Substitutions in a minibinder against a Pseudomonas restriction endonuclease

The target was a Pseudomonas restriction endonuclease, a DNA-cutting enzyme, or possibly one domain of it.

Target sequence: MLSTFAKGDLFEEQVFQFLSREIGEGRFFCRPEHCRIFRKRRYYSRDREDDIVFDIAIEIFLPGQPKPSMIVLVECKNYAGTVPVGDIEEFGAKIRQVAGFNAKGIFVSASAFQSGTINIATNQGFGVIRYFPDEGFQWELARALLTCHRHC

The site spanned several strands and neighbouring loops, where an 81-residue minibinder rested its third helix.

Starting binder: MEKKRLFFEEIIKAVDKRLKKRGFSDEYIEEAREFVEENRENILPAEKYDREEVVDQVVDMFLLKIATNSRYDKPIRFKLR

A model of the two together, with the target as the first chain:
């Protein structure tokens, strides 16, 4: 008997545990000794003159550095219906307001995205992922990829 | 000729070399060069650390940037031939 509120928290925890496992087991881009992952991470917004909270943040460090060189900001939505474009626009605005970091965004959903949503994410340069807890995750329209070309 | 300038130039060259060996197109290699330039202030303090580990992490950060950027609508593939 999970409320809508509790279902959203459960989904976020599932995404966090998935990402934590990928980092810890060496299946993430950066090595685990150079990454830290957080839930409900706060970053200062110059426009708000206050903190913005992100569901999940991955902080990426260059060797020996005390401040992250790059952060990946993640928002998680577990809607029954498609993700509305307004949520993506809000996420983009939150990323742009974070001061002092090289910030990249990923929007994670249990449900499909509207086509306008994908266009906005594309034009604003952040990723969208459809995540299925029992099956892993699926990139919508191959927005973010884990392999690269090599010419021999 | 300062150590930090030489260090940064070595990082740029090493990243370029790593990506060329992996078969990245010239477009991605130029994006990687831009990414390294954008991160100059973050990279310069890492001079005193192991050079190969710094290069590895810079390459990993670039690949993560590409993976999180929805502009790339095709898989980036390593074709090992």
């Amino acid at each position: 008997m999970l409320s809508t509120f509790a279902k959203g928290d459960l989904f976020e925890e599932q995404v966090f545990q998935f990402l934590s496992r990928e980092i810890g087991e060496g299946r993430f881009f950066c090595r685990p000794e150079h990454c830290r992952i957080f839930r409900k991470r706060r970053y200062y917004s110059r426009d708000r003159e206050d903190d913005i909270v992100f569901d999940i943040a991955i902080e990426i460090f260059l060797p020996g550095q005390p401040k992250p060189s790059m952060i990946v900001l993640v928002e998680c939505k577990n809607y029954a219906g498609t993700v509305p474009v307004g949520d993506i626009e809000e996420f983009g605005a939150k990323i742009r307001q974070v001061a002092g970091f090289n910030a990249k965004g990923i929007f994670v959903s249990a449900s499909a995205f509207q086509s306008g949503t994908i266009n906005i994410a594309t034009n604003q340069g952040f990723g969208v992922i459809r995540y299925f807890p029992d099956e892993g995750f699926q990139w919508e329209l191959a927005r973010a990829l884990l392999t690269c070309h090599r010419h021999c | 000729m300062e150590k930090k300038r030489l260090f940064f130039e070595e990082i740029i060259k090493a990243v370029d070399k790593r990506l060329k060996k992996r078969g990245f197109s010239d477009e991605y290699i130029e994006e990687a060069r831009e990414f390294v330039e954008e991160n100059r202030e973050n990279i310069l303090p890492a001079e005193k650390y192991d050079r190969e580990e710094v290069v590895d992490q810079v390459v990993d950060m670039f690949l993560l940037k590409i993976a999180t950027n929805s502009r790339y609508d095709k898989p980036i593939r390593f074709k090992l031939r």

That helix covered target Phe28, Phe29, Ile60, Leu62, Met70, Val72 and Ile106, with Arg31, His34, Pro63 and Lys104 around them. Each trial made substitutions in the best binder so far, the working design, and was compared with it. All structures and outcomes here came from computer models, and none was checked by experiment.

Trial 1. We begin with p.Glu53Asp + p.Asp73Leu + p.Leu80Phe. Binder Glu53 hydrogen-bonded to target His34 and touched Pro63, near the like-charged Glu33; the other two had no steady partner. The predicted effect was strongly negative. No reliable binding arrangement emerged, perhaps because the shorter aspartate could not reach the histidine.

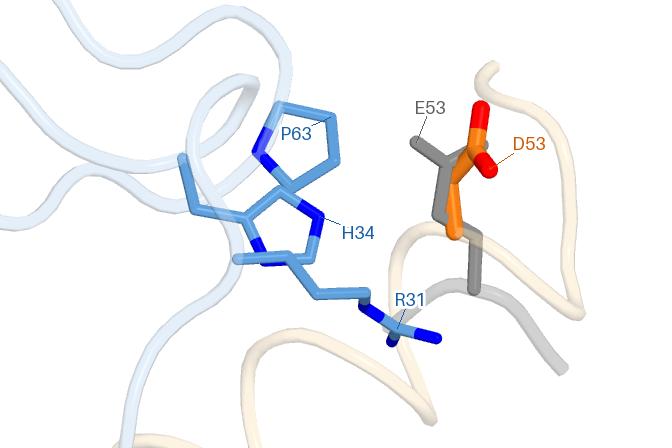
The p.Glu53Asp substitution beside target Arg31, His34 and Pro63, with the old side chain gray, the new orange and target residues blue. These views use one predicted model apiece and draw its polar contacts as dashes; a bond that most other predictions lack is treated as absent in the text.

Trial 2. In p.Arg22Asp + p.Lys79Asp, both original residues only grazed target Arg150. The pair was predicted to be very harmful, and the binder could no longer be placed with confidence. Such faint contacts did not explain so large a loss.

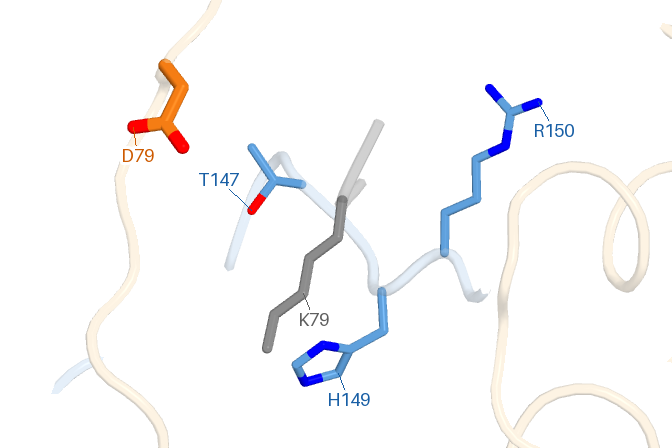
The p.Lys79Asp substitution, overlaid on the earlier pose, near target Thr147, His149 and Arg150.

Trial 3. Next came p.Arg22Leu + p.Leu64Met + p.Ile76Thr. Binder Leu64 nestled among target Phe28, Phe29, Ile60, Met70 and Val72, while Arg22 and Ile76 brushed target Arg150 and Leu145, respectively. The predicted effect was severely negative, with no dependable pose. Flexible methionine may have suited that hollow less than branched leucine, though the other substitutions could also have been responsible.

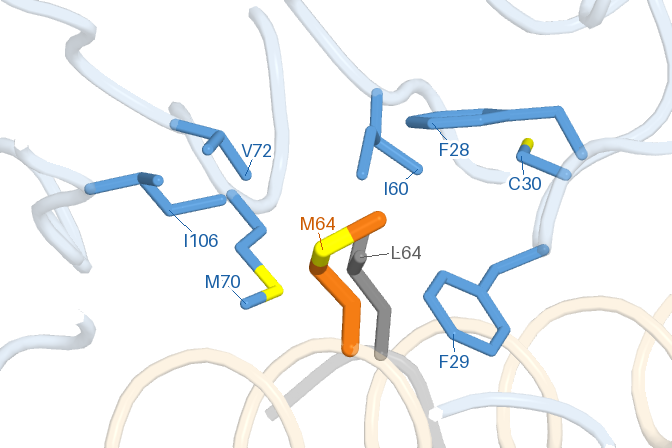
The p.Leu64Met substitution among target Phe28, Phe29, Ile60, Met70 and Val72.

Trial 4. With p.Ala46Trp + p.Ser70Asn, binder Ala46 had skimmed target Pro63 and Gln65, and binder Ser70 had hydrogen-bonded to the backbone of target Ala121, Thr122 and Phe126. Together they were predicted to be very harmful. The placement became uncertain, possibly because larger side chains crowded these spots.

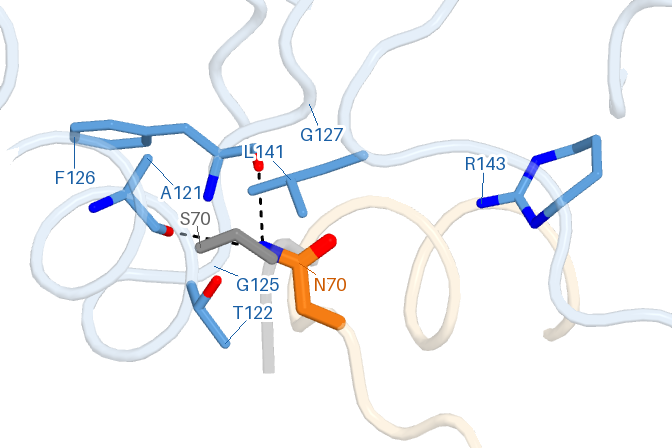
The p.Ser70Asn substitution beside target Ala121, Thr122 and Phe126.

Trial 5. Now consider p.Asn42Asp + p.Pro45Lys + p.Pro75Ser. Binder Asn42 leaned on target Ser69, Pro45 grazed target Gln65, and Pro75 had no steady contact. The predicted effect was negative. Asp42 gained a hydrogen bond to target Ser69, but the binder shifted and its third helix lost contacts with target Cys30, His34 and Ile60. Removing two prolines may have loosened the loops.

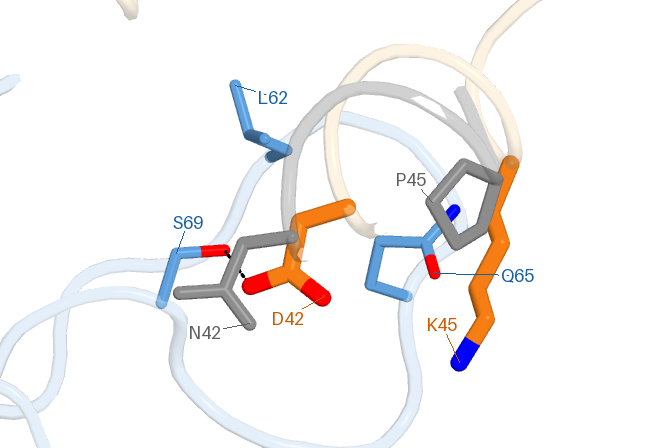
The p.Asn42Asp + p.Pro45Lys substitutions near target Leu62, Gln65 and Ser69.

Trial 6. The pair p.Asp56Trp + p.Phe78Ala replaced an aspartate salt-bridged to target Arg31 and a phenylalanine without a steady partner. It was predicted to be harmful. Trp56 lay against that arginine, while binder Glu53 took over the salt bridge and left target Pro63. The arginine seemingly suited an acidic partner, and recruiting another may have pulled the helix aside.

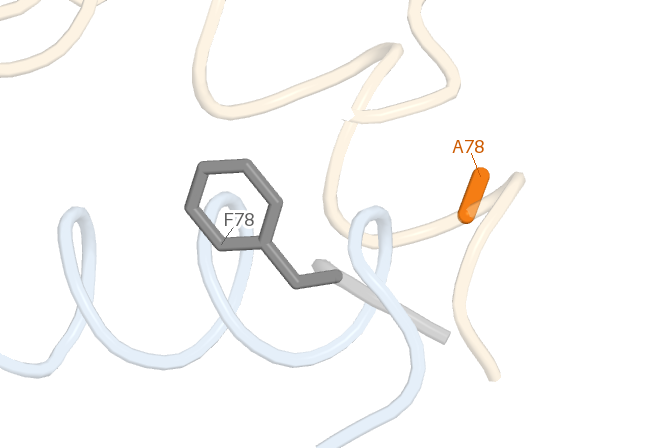
The p.Phe78Ala substitution, with the old binder overlaid on the new pose and no target residue close enough to draw.

Trial 7. Then came p.Val58Ile + p.Thr68Ile. Binder Val58 scarcely reached target Leu62; Thr68 touched target Ile106 and shared a backbone hydrogen bond with Gly127. The predicted effect was strongly positive, and this became the working design. Ile58 now pressed against target Leu62, and Ile68 against target Val72, Lys104, Ile106 and Phe126. As the pose shifted, binder Tyr72 reached target Val128 and binder Arg81 bonded to the backbone of target Phe28, although binder Ser70 lost contacts. Extra nonpolar bulk probably covered the greasy surface better, but the two substitutions shared the credit.

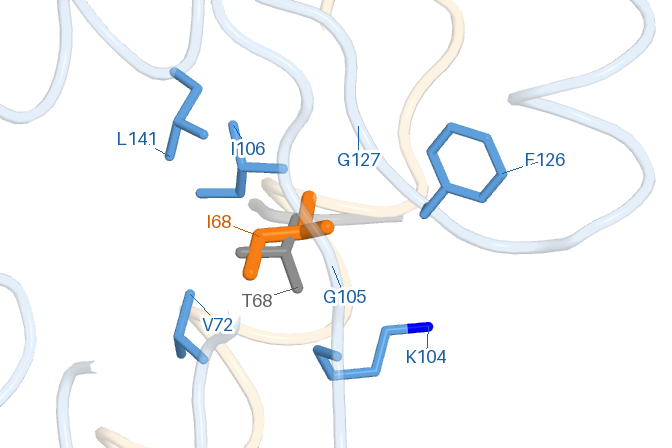
The p.Thr68Ile substitution among target Val72, Lys104, Ile106 and Phe126.

Trial 8. In p.Met61Phe + p.Leu64Phe + p.Lys79Arg, binder Met61 had touched target Ile60, Ser69 and Met70, Leu64 had touched target Phe28, Phe29 and Met70, and Lys79 had been free. The set was predicted to be very harmful. Both new rings met target Phe29 and Val72, but the binder moved, losing contacts with target Cys30 and Gly64. Two rigid rings may have been too bulky here.

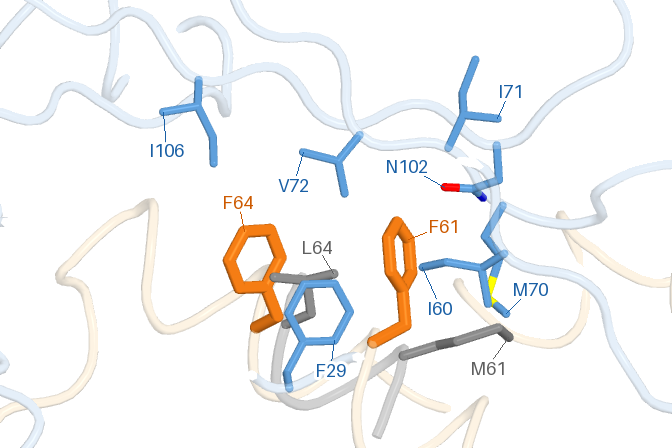
The p.Met61Phe + p.Leu64Phe substitutions against target Phe29, Ile60, Met70, Val72 and Ile106.

Trial 9. Take p.Ile68Glu + p.Leu80Arg + p.Arg81Thr. Binder Ile68 occupied the patch around target Val72 and Ile106, Leu80 touched target Phe29, and Arg81 bonded to the backbone of target Gly26, Phe28 and Phe29. The predicted effect was negative. Glu68 and Thr81 held no steady contact, and Arg80 merely brushed target Glu135 and Phe137. A carboxylate was probably unsuited to the nonpolar patch, and the tail's lost grip may have added to the cost.

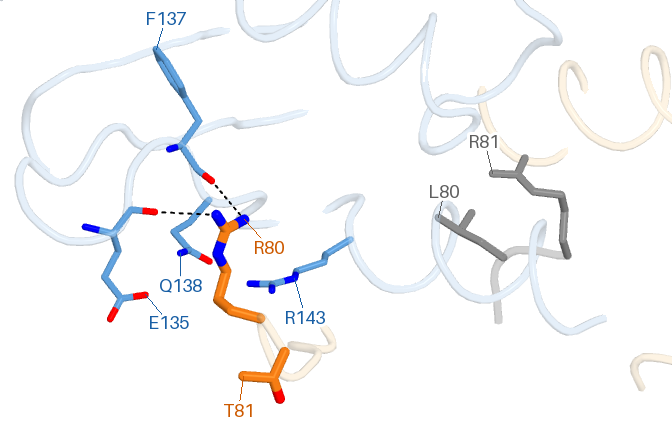
The p.Leu80Arg + p.Arg81Thr substitutions near target Glu135 and Phe137, with the old binder overlaid on the new pose.

Trial 10. Before p.Asn39Glu + p.Ser70Lys + p.Tyr72Asp, binder Asn39 skimmed target Ser69 and Asn102, Ser70 had no steady partner, and Tyr72 rested on target Ile118 and Val128. These were predicted to be highly harmful. Glu39 hydrogen-bonded to target Asn102, but neither Lys70 nor Asp72 engaged the target. Losing the ring's hydrophobic contacts plausibly outweighed the new bond.

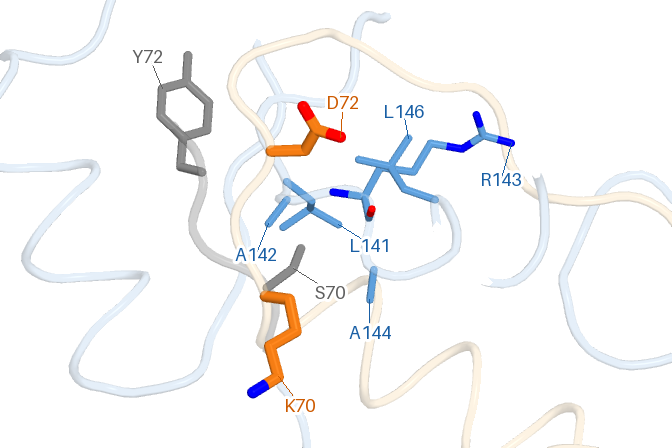
The p.Ser70Lys + p.Tyr72Asp substitutions near target Leu141, Arg143 and Leu146, with the old binder overlaid on the new pose.

Trial 11. With p.Met61Leu + p.Leu64Thr + p.Lys65Glu, the first two residues had shared target Met70 and its hydrophobic neighbours, while Lys65 had lain against target Lys104. The predicted effect was strongly negative. Glu65 formed a salt bridge with that lysine and Leu61 kept hydrophobic partners, but Thr64 touched only target Met70. Small, polar threonine likely left target Phe28 and Phe29 poorly covered.

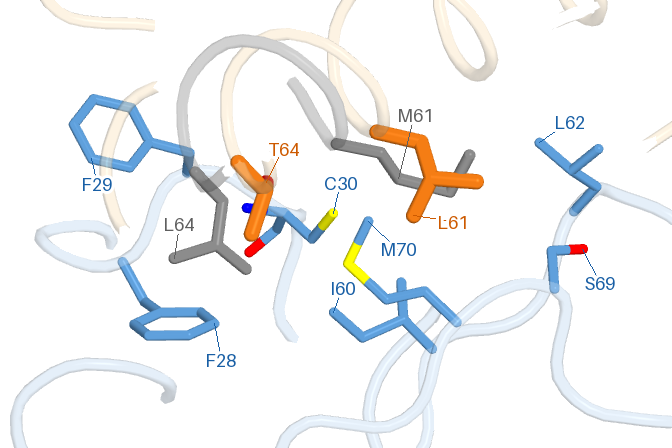
The p.Met61Leu + p.Leu64Thr substitutions beside target Phe28, Phe29, Ile60, Leu62 and Met70.

Trial 12. Next was p.Tyr49Gln + p.Leu64Arg + p.Pro75Leu. Binder Tyr49 covered target Pro63 and Gly64, Leu64 sat against target Phe28, Phe29 and Met70, and Pro75 grazed target Glu140. The combination was predicted to be very harmful. The binder adopted a different pose, with Gln49 and Arg64 hydrogen-bonding to target backbone and Arg64 near the like-charged target Arg31. Its charge was probably too costly to bury where leucine had been.

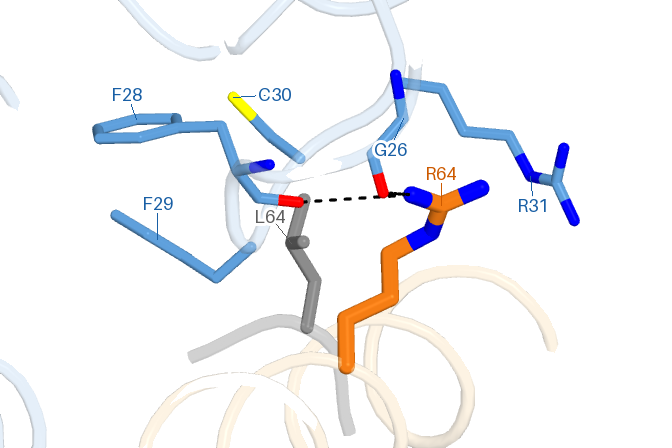
The p.Leu64Arg substitution beside target Gly26, Phe28, Phe29 and Arg31, with the old binder overlaid on the new pose.

Trial 13. In p.Arg51Ile + p.Arg71Gly, binder Arg51 had no steady partner and Arg71 only brushed target Asn119 and Thr122. A negative effect was predicted. Ile51 stayed free and Gly71 grazed target Val128, while the shifted binder gained contacts elsewhere. The contacts offered no explanation, though glycine may have weakened the helix.

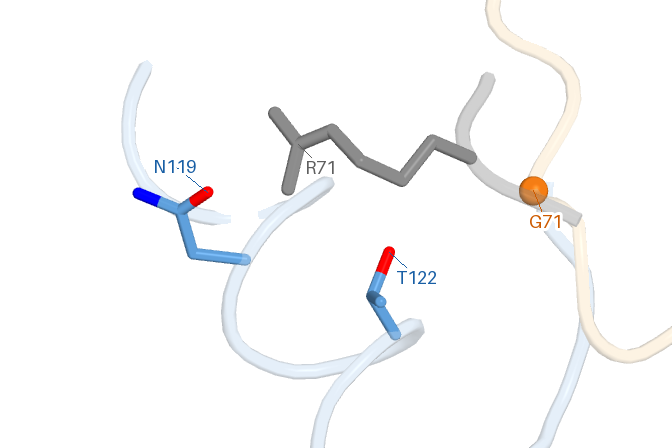
The p.Arg71Gly substitution near target Asn119 and Thr122.

Trial 14. The pair p.Lys65Glu + p.Asp73Val replaced the lysine beside target Lys104 and an unengaged aspartate. It was predicted to be harmless but no real gain, and was not kept. Glu65 made a salt bridge to target Lys104 and Val73 touched target Trp139. Those gains were perhaps cancelled as binder Tyr72 left target Val128 and the tail left target Phe29.

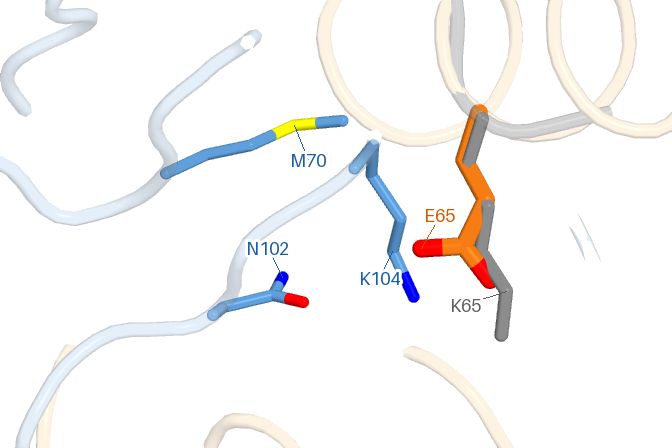
The p.Lys65Glu substitution beside target Met70, Asn102 and Lys104.

Trial 15. Now take p.Ile43Val + p.Glu53Asp + p.Leu64Phe. Binder Ile43 touched target Leu62, Glu53 bonded to target His34, and Leu64 met target Phe28, Phe29 and Met70. The predicted effect was severely negative, leaving no trustworthy pose. Asp53 and Phe64 had each appeared in an earlier losing set, suggesting that reach and shape mattered, though neither was tried alone.

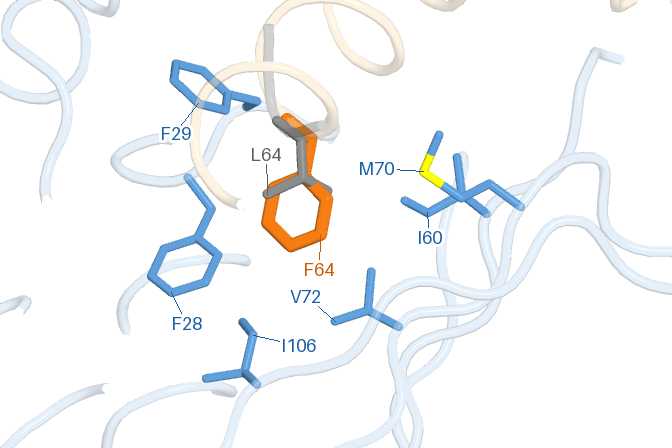
The p.Leu64Phe substitution among target Phe28, Phe29, Ile60, Met70 and Val72.

Trial 16. With p.Asn39Tyr + p.Asp73Val, binder Asn39 had lightly touched target Ser69 and Asn102, and Asp73 had been free. This was predicted to be harmful. Tyr39 settled against target Met70 and Asn102, while Val73 only skimmed target Val128 and Arg130. The cost may have come from the shifted pose, in which the tail lost contacts with target Phe28 and Phe29.

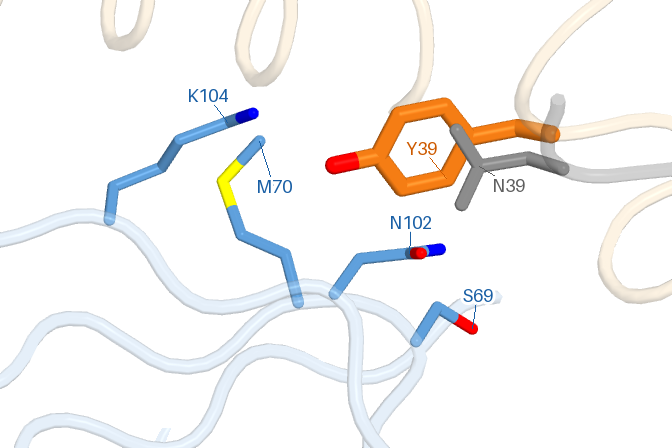
The p.Asn39Tyr substitution beside target Ser69, Met70, Asn102 and Lys104.

Trial 17. Then came p.Asn42Gln + p.Lys65Pro + p.Tyr72Asp. The old residues touched, in order, target Ser69, target Lys104, and target Ile118 and Val128. The predicted effect was strongly negative. Gln42 moved to target Gln65, Pro65 stayed by target Lys104, and Asp72 again found no partner. Proline probably distorted the main binding helix, compounding the loss of the tyrosine.

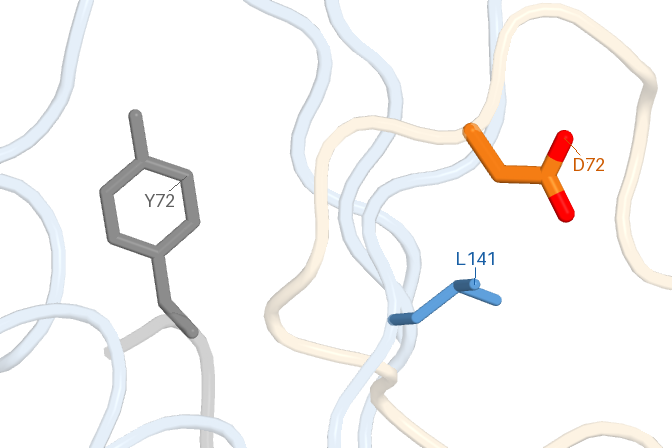
The p.Tyr72Asp substitution near target Leu141, with the old binder overlaid on the new pose.

Trial 18. In p.Glu53Ala + p.Ile58Val + p.Tyr72Arg, binder Glu53 had held target His34 and Pro63, Ile58 target Leu62, and Tyr72 target Ile118 and Val128. These were predicted to be very harmful. Ala53 and Val58 kept only glancing contacts, and Arg72 had no steady one. With the pose essentially unchanged, the lost packing and hydrogen bond were the likely cause.

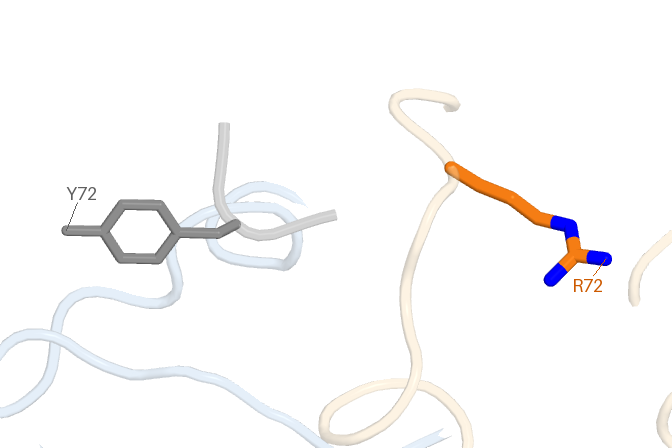
The p.Tyr72Arg substitution, with the old binder overlaid on the new pose and no target residue close enough to draw.

Trial 19. Consider p.Arg18Glu + p.Asn39Tyr + p.Gln57Val. Binder Arg18 was free, Asn39 grazed target Ser69 and Asn102, and Gln57 touched target Cys30, His34 and Leu62 while hydrogen-bonding to the backbone of Phe61. The set was predicted to be helpful and became the working design. Glu18 stayed free, Tyr39 covered target Met70 and Asn102, and Val57 kept target His34 and Leu62 without the hydrogen bond. Binder Phe35 also reached target Met70, and binder Asn42 bonded to target Asn102. Nonpolar packing may have compensated for the lost bond, but Tyr39 had made the same contacts in a losing pair, so it could not be credited alone.

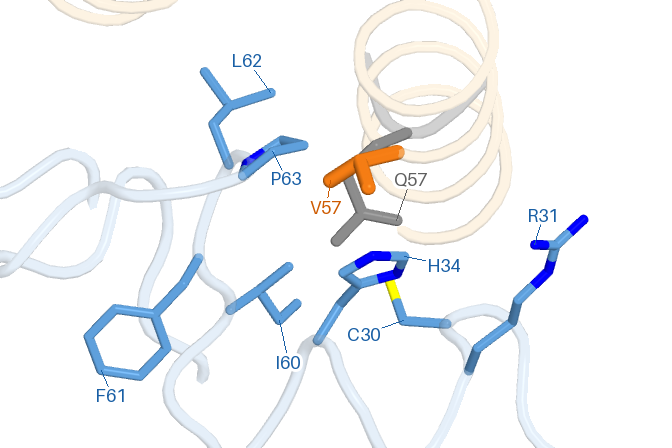
The p.Gln57Val substitution beside target Cys30, His34, Phe61 and Leu62.

That design was the best overall, carrying p.Arg18Glu + p.Asn39Tyr + p.Gln57Val + p.Val58Ile + p.Thr68Ile. It was predicted to be far better than the start, with a confidently modelled interface.

Final binder: MEKKRLFFEEIIKAVDKELKKRGFSDEYIEEAREFVEEYRENILPAEKYDREEVVDVIVDMFLLKIAINSRYDKPIRFKLR

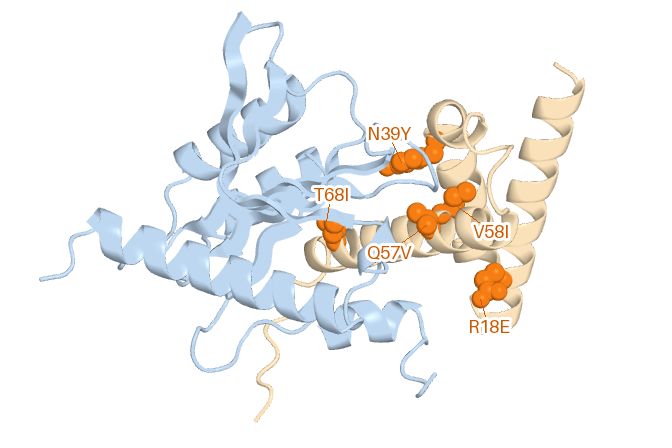
The final complex, with the target pale blue, the binder pale orange and side chains that differ from the start as orange spheres.

So what did this target want? Substitutions always came in groups, which left single-position lessons tentative. The predictions favored an unbroken helix with a medium-sized nonpolar face: binder Val57 and Ile58 against target Leu62, Met61 over target Ile60 and Met70, Leu64 against target Phe28 and Phe29, and Ile68 on target Val72 and Ile106. Around it, they favored binder Glu53 reaching target His34, Asp56 pairing with target Arg31, Tyr49 over target Pro63, and Phe35 and Tyr39 beside target Met70.

They went against every set that replaced binder Leu64, shortened Glu53, put proline in the third helix, or placed a charge at 68 or 72, although Tyr72 was not among the final interface contacts. In these models, a new hydrogen bond or salt bridge did not make up for lost hydrophobic packing.